Designing a helical minibinder against a DUF5615 domain-containing protein

The site on this DUF5615 domain-containing protein posed a problem of mixed chemistry. Nonpolar side chains lay among charged residues and exposed backbone groups, so a binder had to cover oily surface while still satisfying the polar atoms it shut away from water.

Target sequence: MALAYYFDVHIPRAIKNGLLLKGIDVLTSQDDDTSLLSDFEILKRATEKNRVMVSFDDDLLSIAANLISKGDKFGGLIYAHPMRITIGKCVKDLELIALSLLPDEMKNQIIFLPLKSDV

Starting sequence of the 93-residue binder: NAEAMLKLLDQILESQFEFLPLEAEELVERIRRLAKKGKKKDTDTDDKTVEEIIIESTVSFLRFVPNYVENLIELVFPILERVIEELEEELQQ

Nothing here was measured: all structures and outcomes were computed predictions. Each design was made by mutating the incumbent, the best binder up to that point, and was compared with it.

Design 1. Leu22Lys, in the binder's first helix, was predicted to be neutral. Leucine had only grazed target Arg84, and lysine put a positive charge near that arginine. Any repulsion was apparently tolerable, perhaps because a flexible lysine can turn toward water. The starting design remained the incumbent.

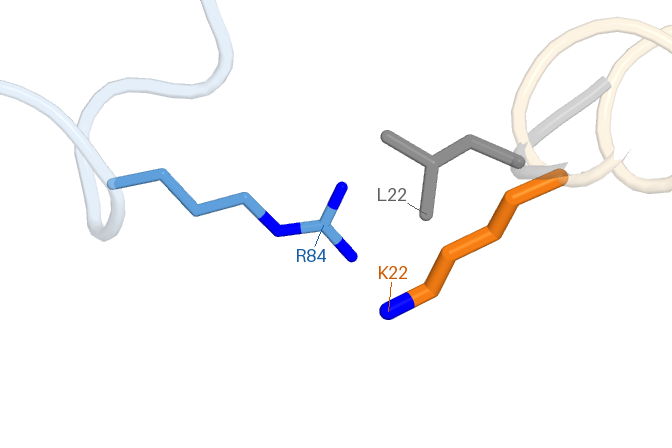
Leu22Lys beside target Arg84, with the old side chain gray, the new one orange and target residues blue. In every panel, a dashed line is a polar contact in that particular model; the text follows the consensus of the predictions, so the two can differ.

Design 2. Phe64Arg/Arg82Gln, both in the second helix, was predicted to destabilize the complex. Phe64 had rested against target Ala65 and Ile68. Arg82 had lain against target Leu102, hydrogen-bonded to the Ser100 backbone and formed a salt bridge with Glu105. No reliable pose emerged, but putting charge on a nonpolar patch and removing a complementary charge were both plausible costs. The pair was dropped.

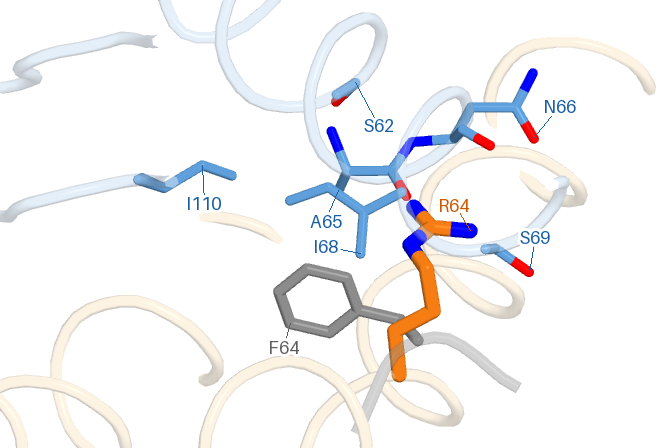
Phe64Arg near target Ala65, Ile68, Ser69 and Ile110.

Design 3. Asn71Tyr/Ile79Leu was predicted to be deleterious and was discarded. On the second helix, Asn71 had hydrogen-bonded to the backbone of target Asn108 and, through its own backbone, to Gln109, while Ile79 had touched target Leu101. The new pose was uncertain. A bulky tyrosine probably could not replace a short amide, although the reshaped side chain at 79 may also have mattered.

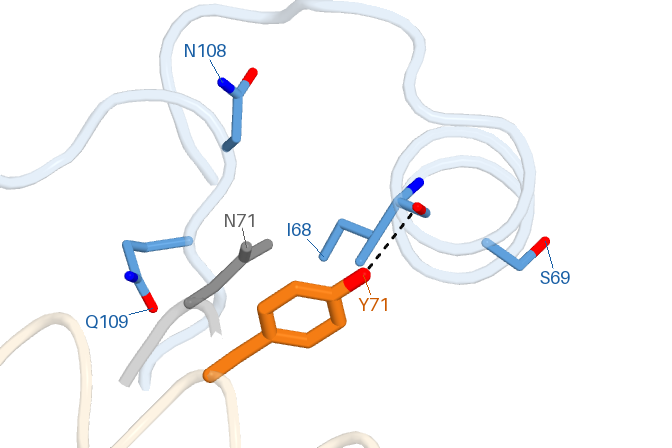
Asn71Tyr near target Ile68, Asn108 and Gln109.

Design 4. Ala4Arg/Ser60Asn was predicted to stabilize the complex, and it became the incumbent. Ala4, early in the first helix, had made no lasting contact, whereas arginine reached target Leu96 and Leu99, a reminder that its long stem can serve as nonpolar surface. Asn60, in the second helix, kept serine's backbone hydrogen bond to target Ser69. Binder Arg30 also gained a salt bridge with target Asp58. Neither mutation was tested alone.

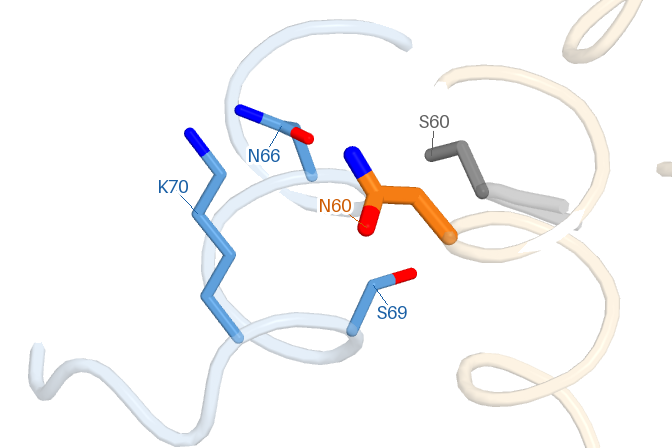
Ser60Asn near target Asn66, Ser69 and Lys70.

Design 5. For Met5Leu/Phe61Val the predicted effect was deleterious, so the incumbent stayed. Leucine touched target Ser100 as methionine had, and neither residue at binder position 61, in the second helix, steadily met the target. Binder Arg4 lost target Leu99 and binder Gln11 lost Leu115, suggesting a shifted first helix, although Ser15 gained a hydrogen bond to the target backbone.

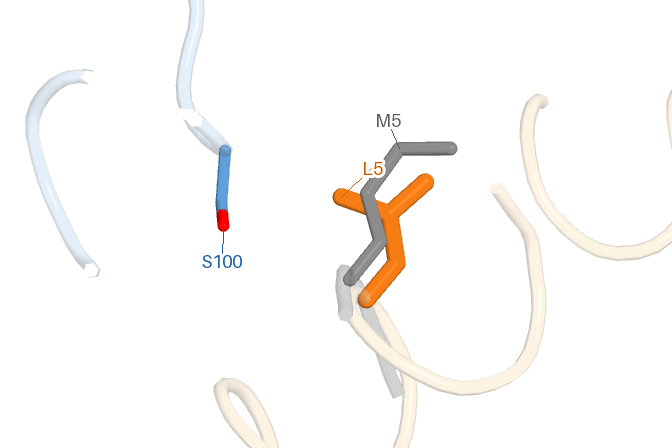
Met5Leu beside target Ser100.

Design 6. Glu18Pro/Phe64Arg was predicted to be strongly deleterious and was rejected. Glu18 had merely brushed target Lys116, but proline lacks the backbone NH that a mid-helix position needs. Arginine again replaced the ring that had covered target Ala65 and Ile68. With no trustworthy pose, either mutation could have been responsible.

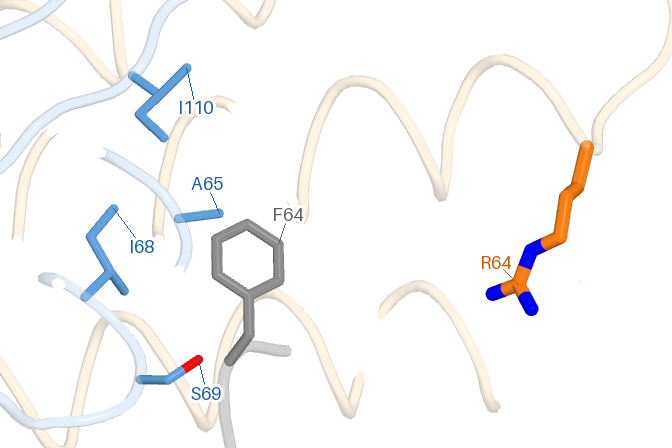
Phe64Arg, laid onto the earlier design's pose, near target Ala65, Ile68, Ser69 and Ile110.

Design 7. Leu22Phe/Phe61Gln was predicted to destabilize the complex severely and was abandoned. Leu22 had scarcely reached target Arg84, binder Phe61 had no steady target partner, and the variant could not be placed with confidence. The contacts did not explain the loss, though Phe61 may have supported the binder's own fold.

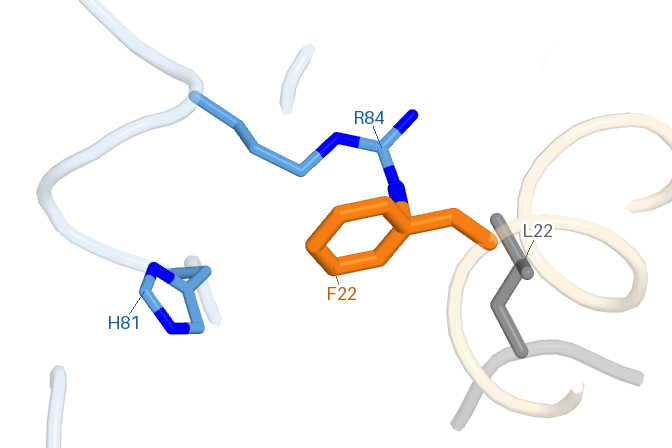
Leu22Phe near target His81 and Arg84.

Design 8. Met5Arg alone was predicted to be deleterious, leaving the incumbent in place. Methionine had lain against target Ser100, and with arginine the pose became uncertain. This spot near the start of the first helix may have suited an uncharged side chain better.

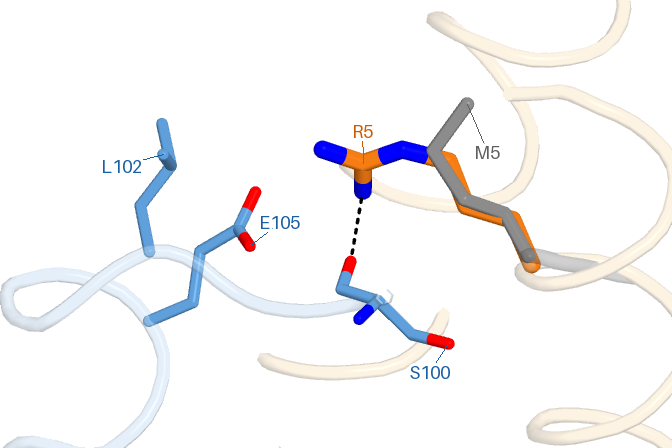
Met5Arg near target Ser100, Leu102 and Glu105.

Design 9. Glu18Gln/Glu23Met was predicted to be beneficial and took over as the incumbent. Gln18 gave up a marginal contact with target Lys116. Met23 kept glutamate's contact with target Phe112 but surrendered its salt bridge with Arg84. Binder Gln11 gained a hydrogen bond to target Asp118, while Arg30 lost its salt bridge with Asp58. Shedding charge from this stretch of the first helix may have made it cheaper to bury near an aromatic ring.

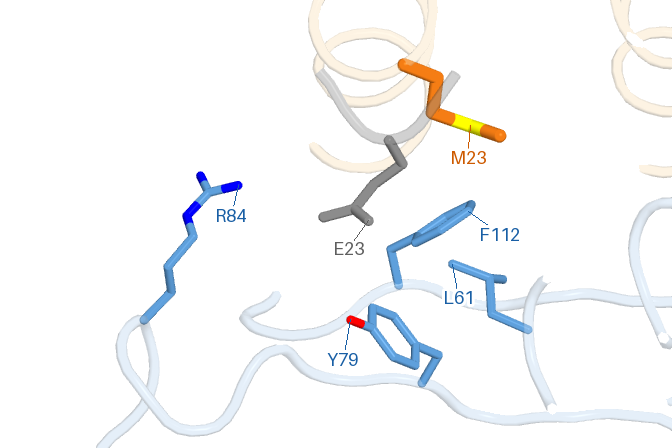
Glu23Met near target Leu61, Tyr79, Arg84 and Phe112.

Design 10. Leu22His was predicted to destabilize the complex and was set aside. Leucine had skimmed target Arg84, and histidine found no steady partner. Farther along the helix, binder Arg4, Met5 and Lys7 lost their contacts with target Leu99, Ser100 and Leu96, respectively, as though the helix had tilted.

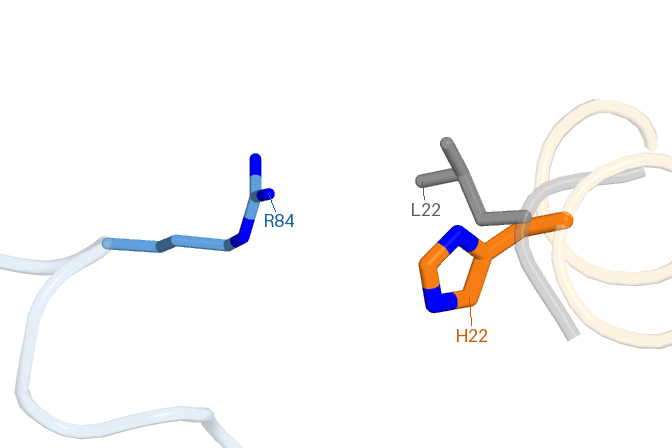
Leu22His beside target Arg84.

Design 11. Glu14Asp/Leu75Asn brought a large predicted destabilization and was not kept. Glu14, in the first helix, had formed a salt bridge with target Lys116. Leu75, in the second, had nestled against target Leu101, Glu105 and Gln109. No dependable pose resulted. Both replacements favor helices less, and asparagine would also have removed nonpolar cover from Leu101.

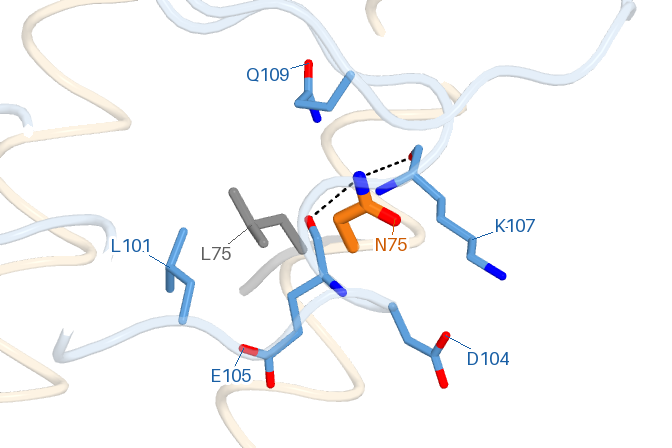
Leu75Asn near target Leu101, Glu105 and Gln109.

Design 12. Glu14Trp/Ile79Phe was predicted to be deleterious, and the incumbent stood. Tryptophan still touched target Lys116 but could not form the salt bridge. Phe79 kept target Leu101 and reached Glu105, while binder Leu75 and Pro78 both lost Glu105. The larger ring may have displaced its neighbors.

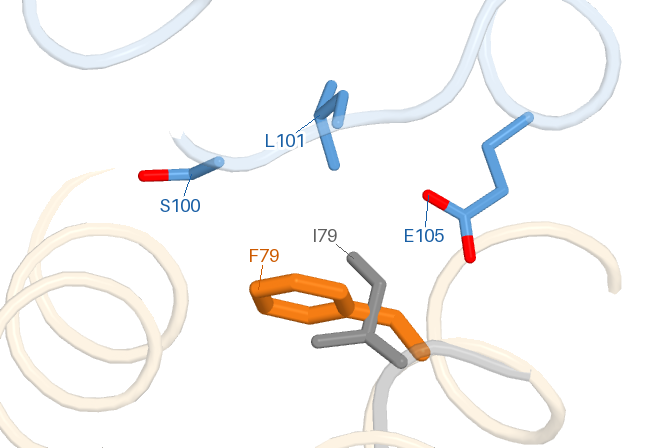
Ile79Phe near target Ser100, Leu101 and Glu105.

Design 13. Gln16Leu/Leu75Met was predicted to destabilize the complex and went no further. Gln16, in the first helix, had touched target Ile111 and Phe112 and hydrogen-bonded to the Phe112 backbone. Leucine retained only the nonpolar contact with Phe112, although binder Ser15 took up a bond to that backbone. Met75 kept target Glu105 and Gln109 but lost Leu101. Contacts also vanished at binder positions 4, 5 and 7, so the likely costs were spread over both helices.

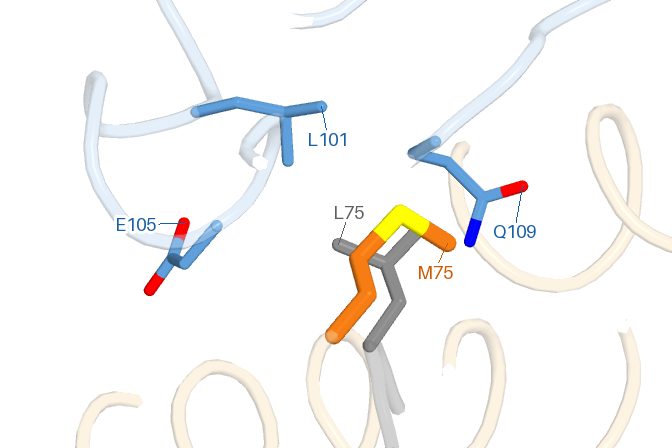
Leu75Met near target Leu101, Glu105 and Gln109.

Design 14. Phe19Leu/Pro78Ser was predicted to be beneficial, making it the new incumbent. The smaller Leu19, in the first helix, still met target Phe112. Ser78 preserved proline's contact with target Glu105 and added a hydrogen bond to it, and removing proline may also have relaxed the second helix. The credit could not be divided, but the pair prevailed even though binder Glu14 lost its salt bridge with target Lys116.

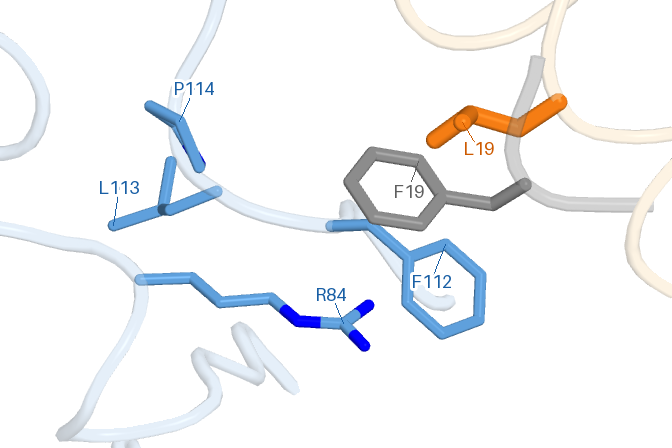
Phe19Leu near target Arg84, Phe112 and Pro114.

Design 15. Leu22His, made in this new background, was predicted to stabilize the complex and became the incumbent. Leucine had lacked a steady contact, but histidine settled against target Tyr79 and Phe112. Binder Gln11 and Gln16 gained hydrogen bonds to the backbones of target Lys116 and Ile110, and Gln18 reached Phe112, while Leu8, Glu14 and Met23 each gave up some packing. Only Phe19Leu/Pro78Ser distinguished this binder from design 10. Perhaps the smaller Leu19, one helical turn away, had made room for the ring.

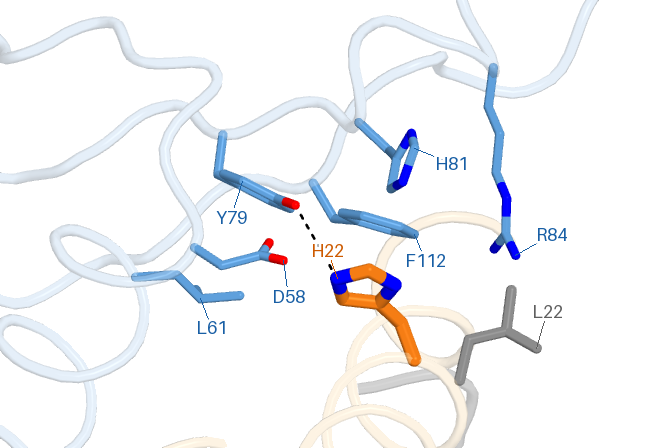
Leu22His, with the old binder laid onto the new pose, near target Leu61, Tyr79, Arg84 and Phe112.

Design 16. Glu26Leu/Leu72Phe was predicted to be neutral and was not adopted. Leu26, in the first helix, replaced a like-charge approach to target Asp58 with direct contact, while position 72, in the second, only grazed target Gln109 either way. Relief from repulsion may have been offset by the cost of shielding a carboxylate with leucine.

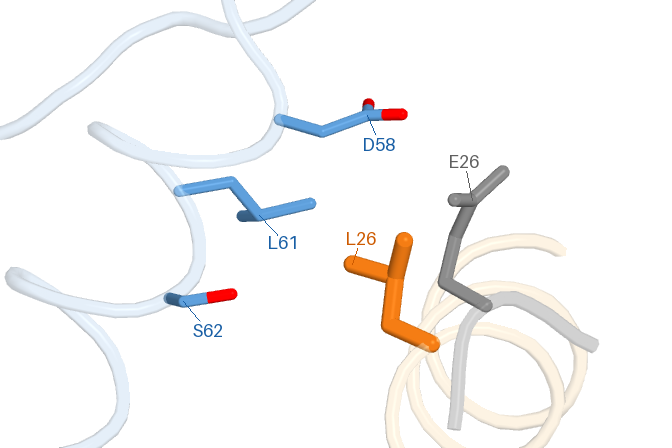
Glu26Leu near target Asp58, Leu61 and Ser62.

Design 17. Met5Tyr was predicted to be deleterious, so the incumbent was retained. Tyrosine still touched target Ser100. Binder Arg82 lost target Leu102, but Gln11 and Glu14 gained contacts with target Lys116, leaving no clear explanation. Since the designs with leucine and arginine here had also fared worse, methionine's slim, flexible, uncharged chain may have fitted best.

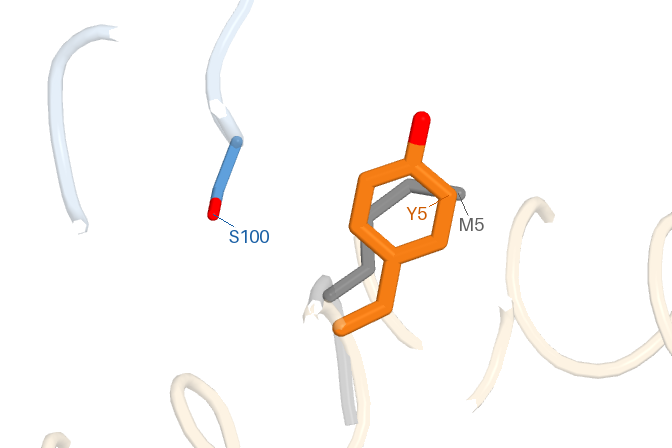
Met5Tyr beside target Ser100.

The best binder overall was design 15, carrying Ala4Arg/Glu18Gln/Phe19Leu/Leu22His/Glu23Met/Ser60Asn/Pro78Ser. It was predicted to be far better than the starting design, with a confidently modelled interface.

Final sequence: NAERMLKLLDQILESQFQLLPHMAEELVERIRRLAKKGKKKDTDTDDKTVEEIIIESTVNFLRFVPNYVENLIELVFSILERVIEELEEELQQ

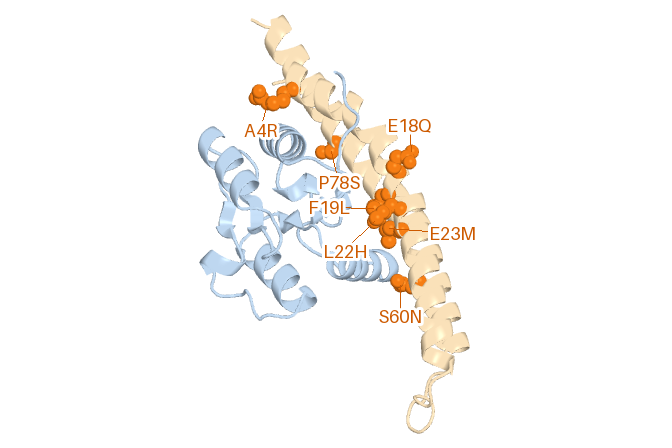
The final complex, with the target pale blue, the binder pale orange and side chains that differ from the start as orange spheres.

The predictions favored nonpolar cover over several patches. Binder Arg4's stem, Met5, Lys7 and Leu8 covered the target surface from Leu96 to Leu101, joined at Leu101 by binder Leu75 and Ile79. Binder Leu19, His22 and Met23 fitted around target Leu61, Tyr79 and Phe112, with histidine helping only after Phe19Leu/Pro78Ser. The rings of binder Phe64 and Tyr68 met target Ile110, and Phe64 also covered Ala65 and Ile68.

Along the target's exposed backbone, the favored designs used amides at binder positions 11, 16, 67 and 71, with Asn60 bonding to target Ser69. Target Glu105 was served by binder Ser78's hydroxyl and Arg82's positive charge. The predictions argued against replacing Met5 and, less certainly because the mutations came in pairs, against charge at 64, proline at 18, a polar residue at 75, aromatic bulk at 71 or 79, and loss of the amide at 16.